Client: Which surface of my target, a BON domain-containing protein from Dyadobacter, does this 76-residue minibinder cover?

Target: MTTCIPDLAITEQISSILHRDVRIPEQDIHMSVHDGWVLLEGHVDFEADRQLVQTRIENVAGVCRITNNLTYPRQTSI

Starting binder: RIESAKRLGNVYVARFARENGKPPVWLAAAIDPKKGVWVSLGLTKADILRKFREDIRRKDPERAEEIIAKLRELLN

Co-folded model of the target and the binder:
């Protein structure tokens, strides 16, 4: 585990990756970074967006663990 | 690509340019040595200010107004 990467540097790298996606910055996503642990909270429009955010960040240098607490509307029954 | 970045104490704001006429993305962060970094992303200054204000008032109510004031100044 590489422990010398500052949380702000990890944050900037993640944000640089996510800003390219037109859908992700429009949604209600909050992120916390602490010692390589990324916590995702908030609401996204679709289940696929929840998974996309995690997929985009899981390979960022310094990210050691991701807790994905993003939610999406579950009342799309049919 | 980071187009610009500013910091005032424990508050950080950055703007990421996107290609071919896409609107820029704004990032706002509060840095806490003990708790880490809280981040919000949005398409407008108003959007990140609103999201961040609600979150920081819950997580750090004691210093929330100081952090919010710094964010507002950095966005001007």
């Amino acid at each position: 585990m590489t422990t010398c990467i500052p949380d702000l540097a990890i944050t900037e790298q993640i944000s640089s990756i996510l800003h390219r996606d037109v859908r992700i910055p429009e949604q209600d996503i909050h992120m916390s970074v602490h010692d390589g642990w990324v916590l995702l909270e908030g609401h996204v429009d679709f289940e696929a967006d929840r998974q996309l955010v995690q997929t985009r960040i899981e390979n960022v240098a310094g990210v050691c663990r991701i807790t994905n607490n993003l939610t999406y509307p579950r009342q799309t029954s049919i | 690509r980071i187009e610009s970045a500013k910091r005032l104490g424990n508050v950080y704001v950055a703007r990421f340019a996107r290609e071919n006429g896409k609107p820029p993305v704004w990032l706002a962060a509060a840095i806490d040595p003990k708790k880490g970094v809280w981040v919000s992303l949005g398409l407008t200054k108003a959007d990140i200010l609103r999201k961040f204000r609600e979150d920081i008032r819950r997580k750090d109510p004691e210093r929330a107004e100081e952090i919010i004031a710094k964010l507002r100044e950095l966005l001007n």

Consultant: It covers a helix, the following loop and a strand edge. The binder's fourth strand pairs with target M31 and V33, its second strand lies against the helix from target L8 to H19, and its first helix reaches target H30 and E41. Every structure and outcome here reflects a computational prediction, not a laboratory measurement.

Client: Binder R18, in a loop, rests against target H19. What is expected of R18→L relative to the start?

Consultant: Binding is likely impaired, so the start remains the incumbent, our best design so far. The mutant cannot be placed reliably on the target, which leaves no contacts to explain the decline.

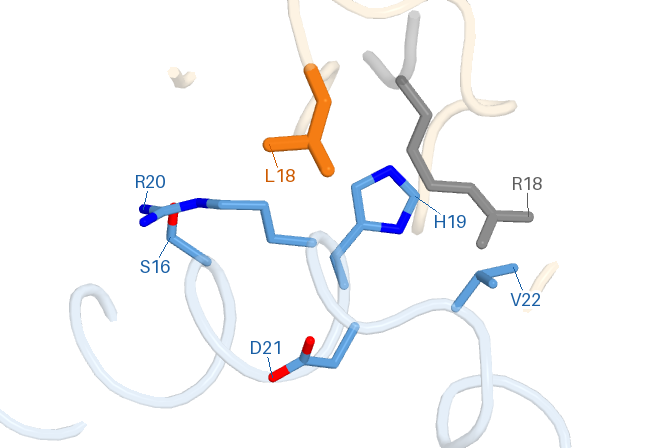
R18→L near target H19, R20 and D21, with the old side chain gray, the new one orange and target residues blue. Throughout, dashed lines are the polar contacts of just the one model drawn; the text follows the consensus of the predictions, so the two can differ.

Client: Binder D55, in the first helix, touches target H30 and lies near target E41. What would you anticipate from D55→F?

Consultant: A large predicted improvement, making this the incumbent. F55 lies against target H30 and M31, although binder G36 loses its backbone hydrogen bond to target H34. The mutation probably both relieves repulsion between neighboring acids and covers the strand with a broad aromatic ring.

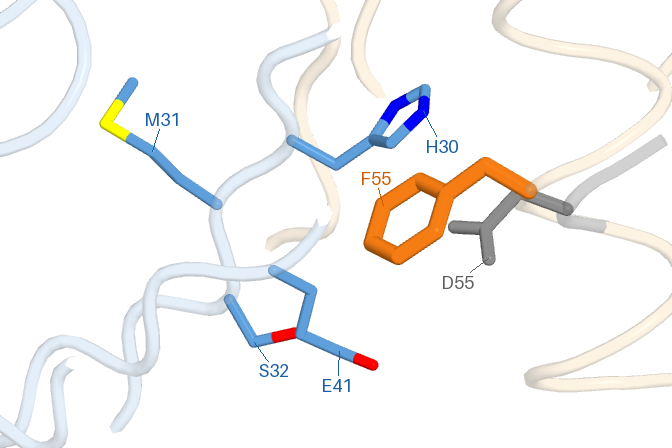
D55→F beside target H30, M31 and E41.

Client: Binder V37, in the fourth strand, touches target D7 and T11 and pairs with the backbone of target V33. Can I order V37→I without losing binding?

Consultant: Yes, predicted binding holds steady, though the incumbent stays. Isoleucine keeps those contacts and reaches target L8, while binder V39 loses target T11, so the changes may cancel.

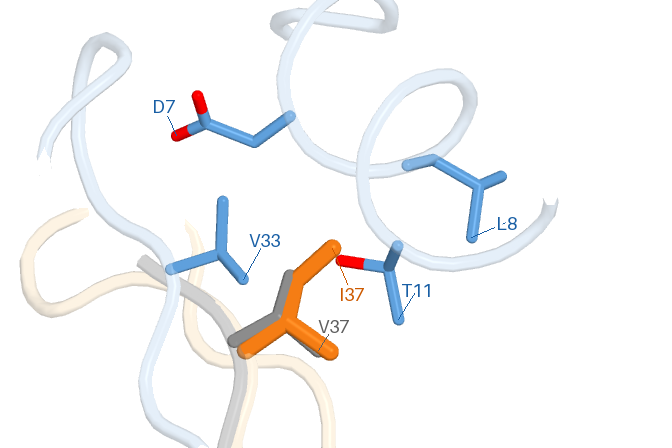
V37→I with target D7, L8, T11 and V33.

Client: Binder loop residue K34 hydrogen-bonds through its backbone to target H34. Does K34→Q weaken or strengthen the association?

Consultant: Neither, as modelled, so we keep lysine. Glutamine only grazes target H34, suggesting that the hydrogen bond contributes little.

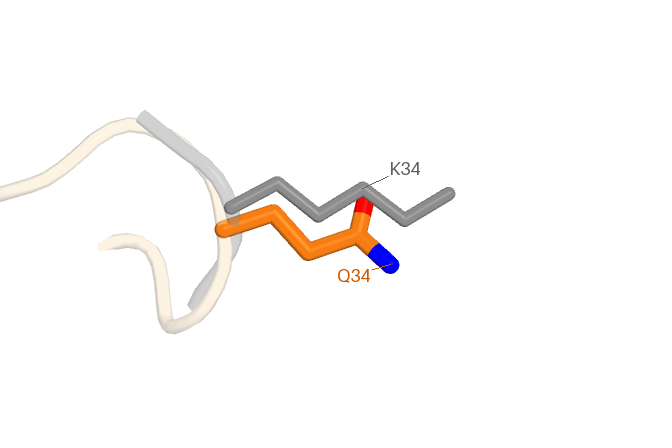
K34→Q, with no target residue close enough to draw.

Client: Binder K22, also in a loop, just brushes target V22. Tell me plainly whether K22→Q helps or harms.

Consultant: Neither, really, in the prediction, and K22 stays. Glutamine finds no lasting contact, and in this incumbent the lysine apparently has little to lose.

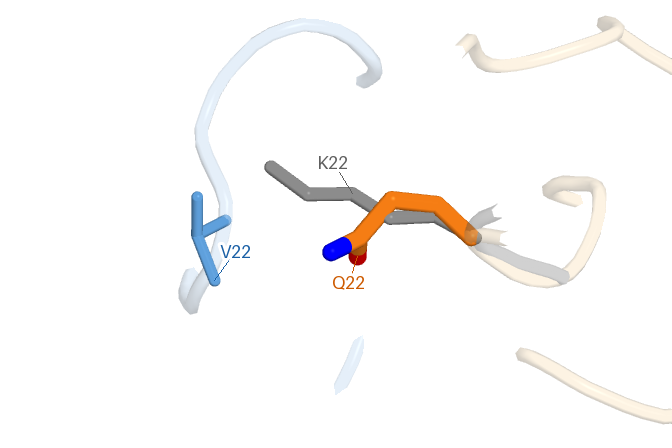
K22→Q near target V22.

Client: Binder loop residue L43 sits against target P25 and E26. How should L43→A compare with the incumbent?

Consultant: Predicted binding is comparable, and the mutation is set aside. Alanine hardly reaches either residue, while binder V37 picks up target L8. Leucine's packing here seems dispensable.

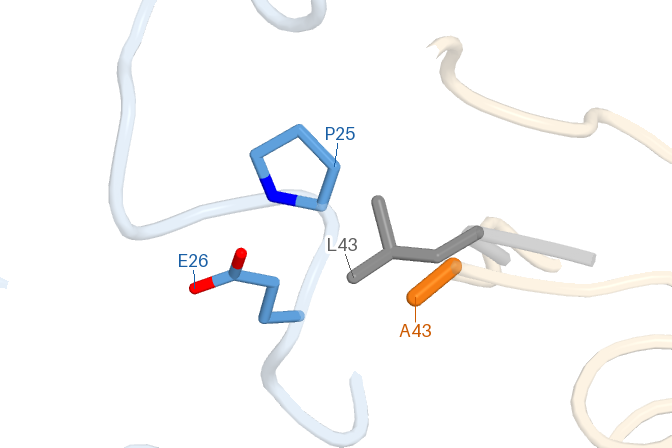
L43→A beside target P25 and E26.

Client: Back at binder K34, with its backbone bond to target H34, what would you anticipate from K34→Y?

Consultant: Essentially no change in computed binding, so the incumbent stands. Tyrosine keeps the backbone bond. Taken with the glutamine mutant, this suggests the side chain matters little.

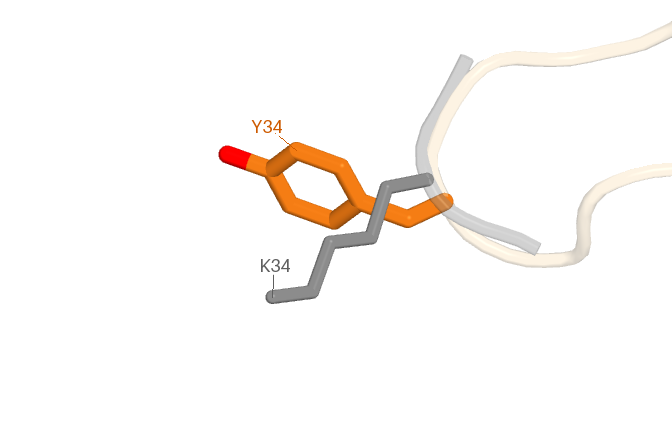
K34→Y, with no target residue within drawing range.

Client: Binder F16, in the second strand, covers target S15, S16 and H19. Is F16→L safe to order?

Consultant: Binding is expected to hold, though we keep F16. Leucine retains target S15 and H19 but not S16, and binder L41 loses target L18. A smaller hydrophobic group seems sufficient against this part of the helix.

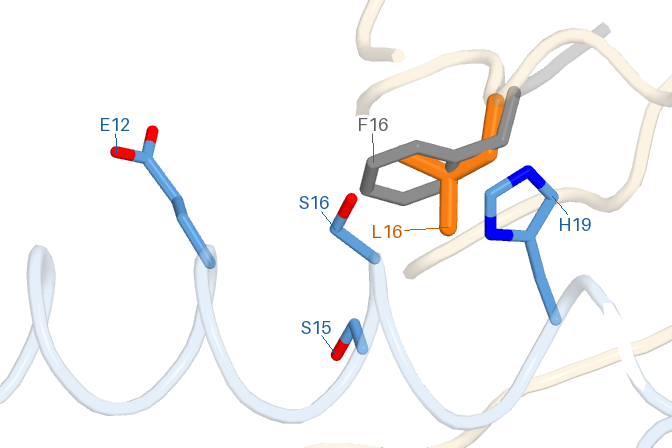
F16→L against target S15, S16 and H19.

Client: Binder V25, in the third strand, contacts target H19 and P25. Does V25→Q strengthen or weaken binding?

Consultant: It is predicted to do neither, so valine stays. Glutamine keeps both contacts and hydrogen-bonds to the side chain and backbone of target H19. Elsewhere, binder V37 gains target L8 and binder F55 loses target M31. The new bonds may only repay the cost of taking polar groups out of water.

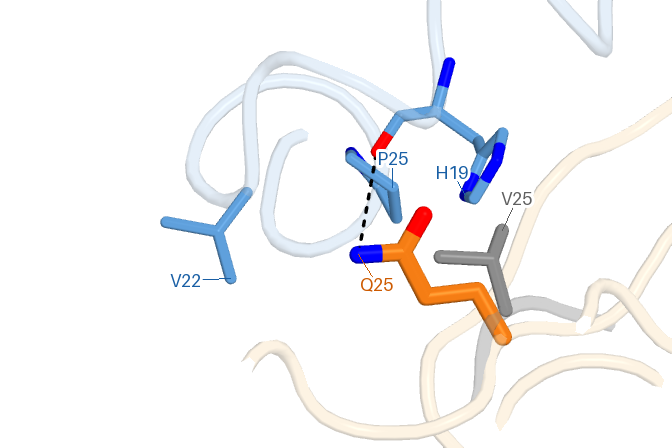
V25→Q with target H19, V22 and P25.

Client: Binder K59, in the first helix, forms a salt bridge with target E41. Plainly, does K59→Y help or harm?

Consultant: It harms predicted binding and is dropped. Tyrosine lies against target E41 and hydrogen-bonds to it, and binder K51 gains contact with target H30. These probably cannot replace the attraction between opposite charges.

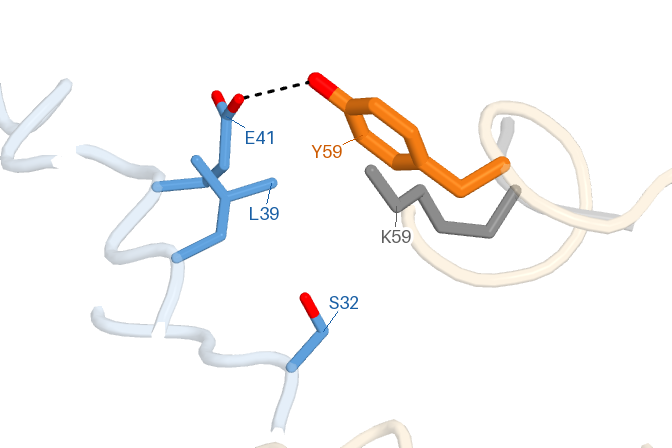
K59→Y near target S32, L39 and E41.

Client: Its helix neighbor, binder R58, also bridges to target E41. What is the expected outcome of R58→A?

Consultant: Likely comparable to the incumbent, which stays. Alanine has no stable target contact, but binder K59 may be partner enough for that acid.

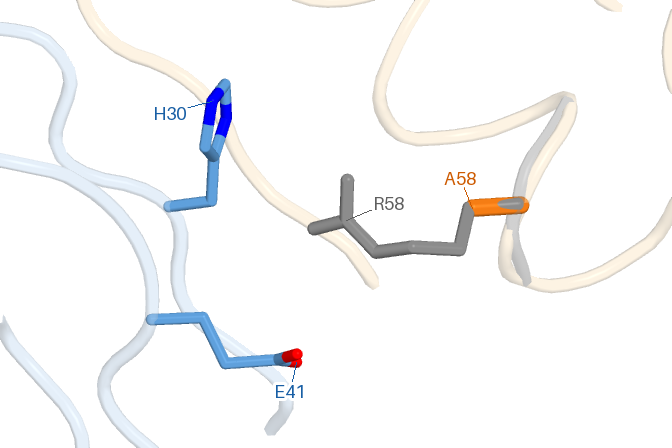
R58→A near target H30 and E41.

Client: In the incumbent, binder R18 touches target H19 and hydrogen-bonds to the backbone of target D21. What would you anticipate from R18→P?

Consultant: A predicted improvement, so it joins D55→F in the incumbent. Proline only skims target H19, but its loop engages: binder E19 meets target R20, while binder N20 and K22 hydrogen-bond to the backbones of target R20 and L18, respectively. Binder V25 and L43 release target P25, and binder L41 releases target L18. Since leucine here fares worse, the benefit probably comes from proline restricting the loop's shape rather than from removing arginine.

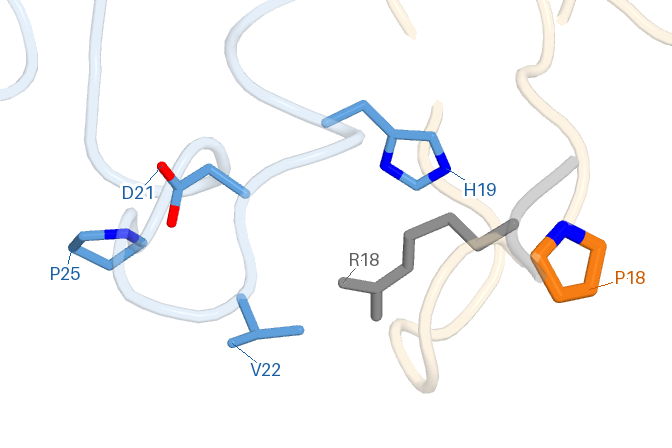
R18→P with target H19, D21, V22 and P25.

Client: Binder V39, in the fourth strand, touches target T11 and M31 and pairs with the latter's backbone. Can I order V39→A without worry?

Consultant: Yes, modelled binding is steady, though valine is retained. Alanine loses the packing but keeps the pairing. Binder L41 gains backbone pairing with target I29, and binder K22 bonds to the backbone of target H19. This stretch may depend more on its backbone than on its side chains.

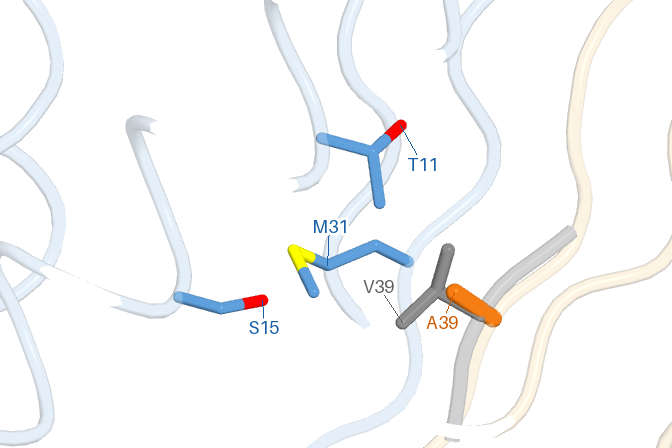
V39→A beside target T11, S15 and M31.

Client: Binder R1, at the chain's beginning, has no persistent target contact in the incumbent. Does R1→S weaken or strengthen the association?

Consultant: It strengthens it in the prediction, and enters the incumbent. Serine makes no persistent contact either, although binder K22 gains a hydrogen bond to the backbone of target H19. The local contacts do not explain the gain, which may be indirect.

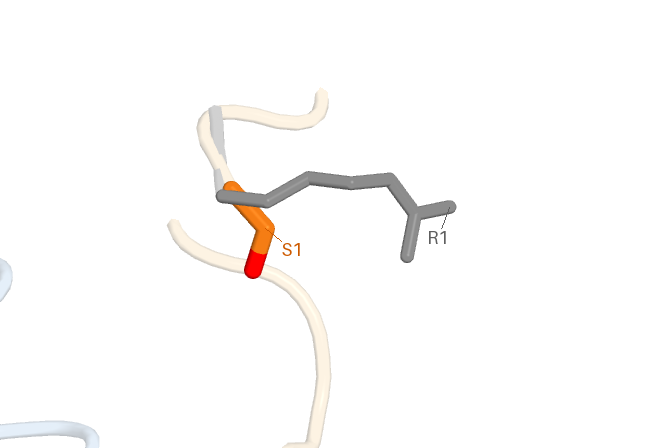
R1→S, with no target residue near enough to show.

Client: Binder K22 now hydrogen-bonds to the backbones of target L18, H19, D21 and I24, lies against target H19, D21 and V22, and forms a salt bridge with target E26. Does K22→G help or harm?

Consultant: It harms predicted binding greatly, so lysine stays. Glycine holds none of those contacts, and nearby packing shifts: binder P23 gains target V22, binder V25 and L41 trade target E26 for target P25 and L18, respectively, and binder L43 loses target Q27. Lysine's positive charge probably suits the backbone carbonyls exposed where the target helix ends, and glycine may also loosen the loop. The neutral K22→Q result belongs to an earlier incumbent, in which this lysine is scarcely engaged.

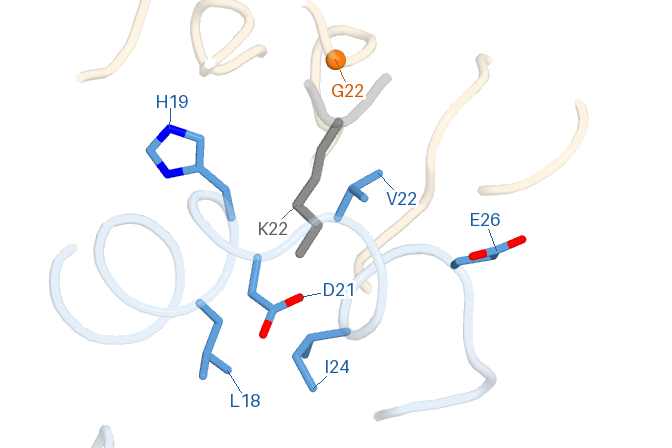
K22→G among target L18, H19, D21, V22, I24 and E26.

Client: Binder Y12, in the second strand, rests on target L8 and E12 and hydrogen-bonds to that glutamate. What is expected of Y12→H?

Consultant: Binding is likely impaired, and tyrosine stays. Histidine only brushes target L8. Binder A17, N20 and K22 lose hydrogen bonds to target H19, R20 and L18, respectively. Binder K22 gains one to the backbone of target R20, and binder V25 and I31 meet target P25 and L8. Histidine is probably too short to reproduce tyrosine's hold on the helix.

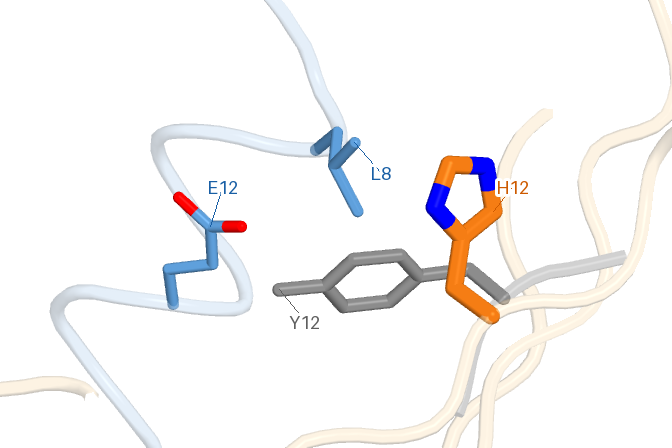
Y12→H beside target L8 and E12.

Client: Which design comes out best overall?

Consultant: R1→S/R18→P/D55→F, which has a confidently modelled interface and is predicted to bind far better than the start.

Its sequence: SIESAKRLGNVYVARFAPENGKPPVWLAAAIDPKKGVWVSLGLTKADILRKFREFIRRKDPERAEEIIAKLRELLN

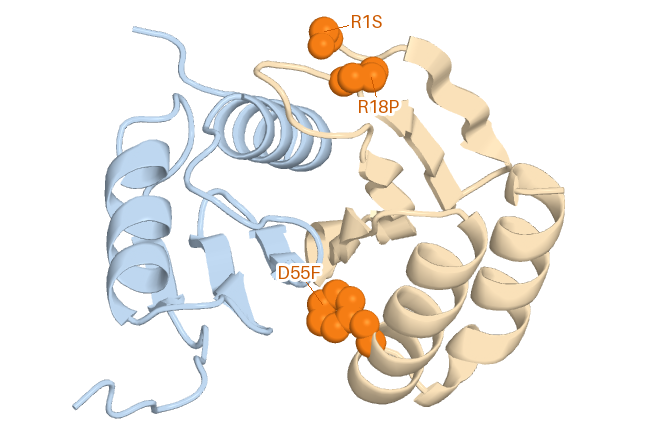
The whole final complex, with the target pale blue, the binder pale orange and side chains that differ from the start as orange spheres.

Client: What does this target want from a binder?

Consultant: The predictions favor phenylalanine at binder position 55 against target H30, a positive charge at 59 for target E41, and tyrosine at 12 for target L8 and E12. In the binder's loop, they favor proline at 18 with lysine at 22 reaching the end of the target helix. Serine at binder position 1 is also preferred, for unclear reasons.

Binder V37, V39 and L41 pair with the target's strand edge, and the first two tolerate the nonpolar replacements tried. Binder positions 16, 25, 34, 43 and 58 also accept their tested mutations, so extra contacts alone promise no gain. The predictions argue against an acid at binder position 55, tyrosine at 59, histidine at 12, leucine at 18 and, especially once that loop is engaged, glycine at 22.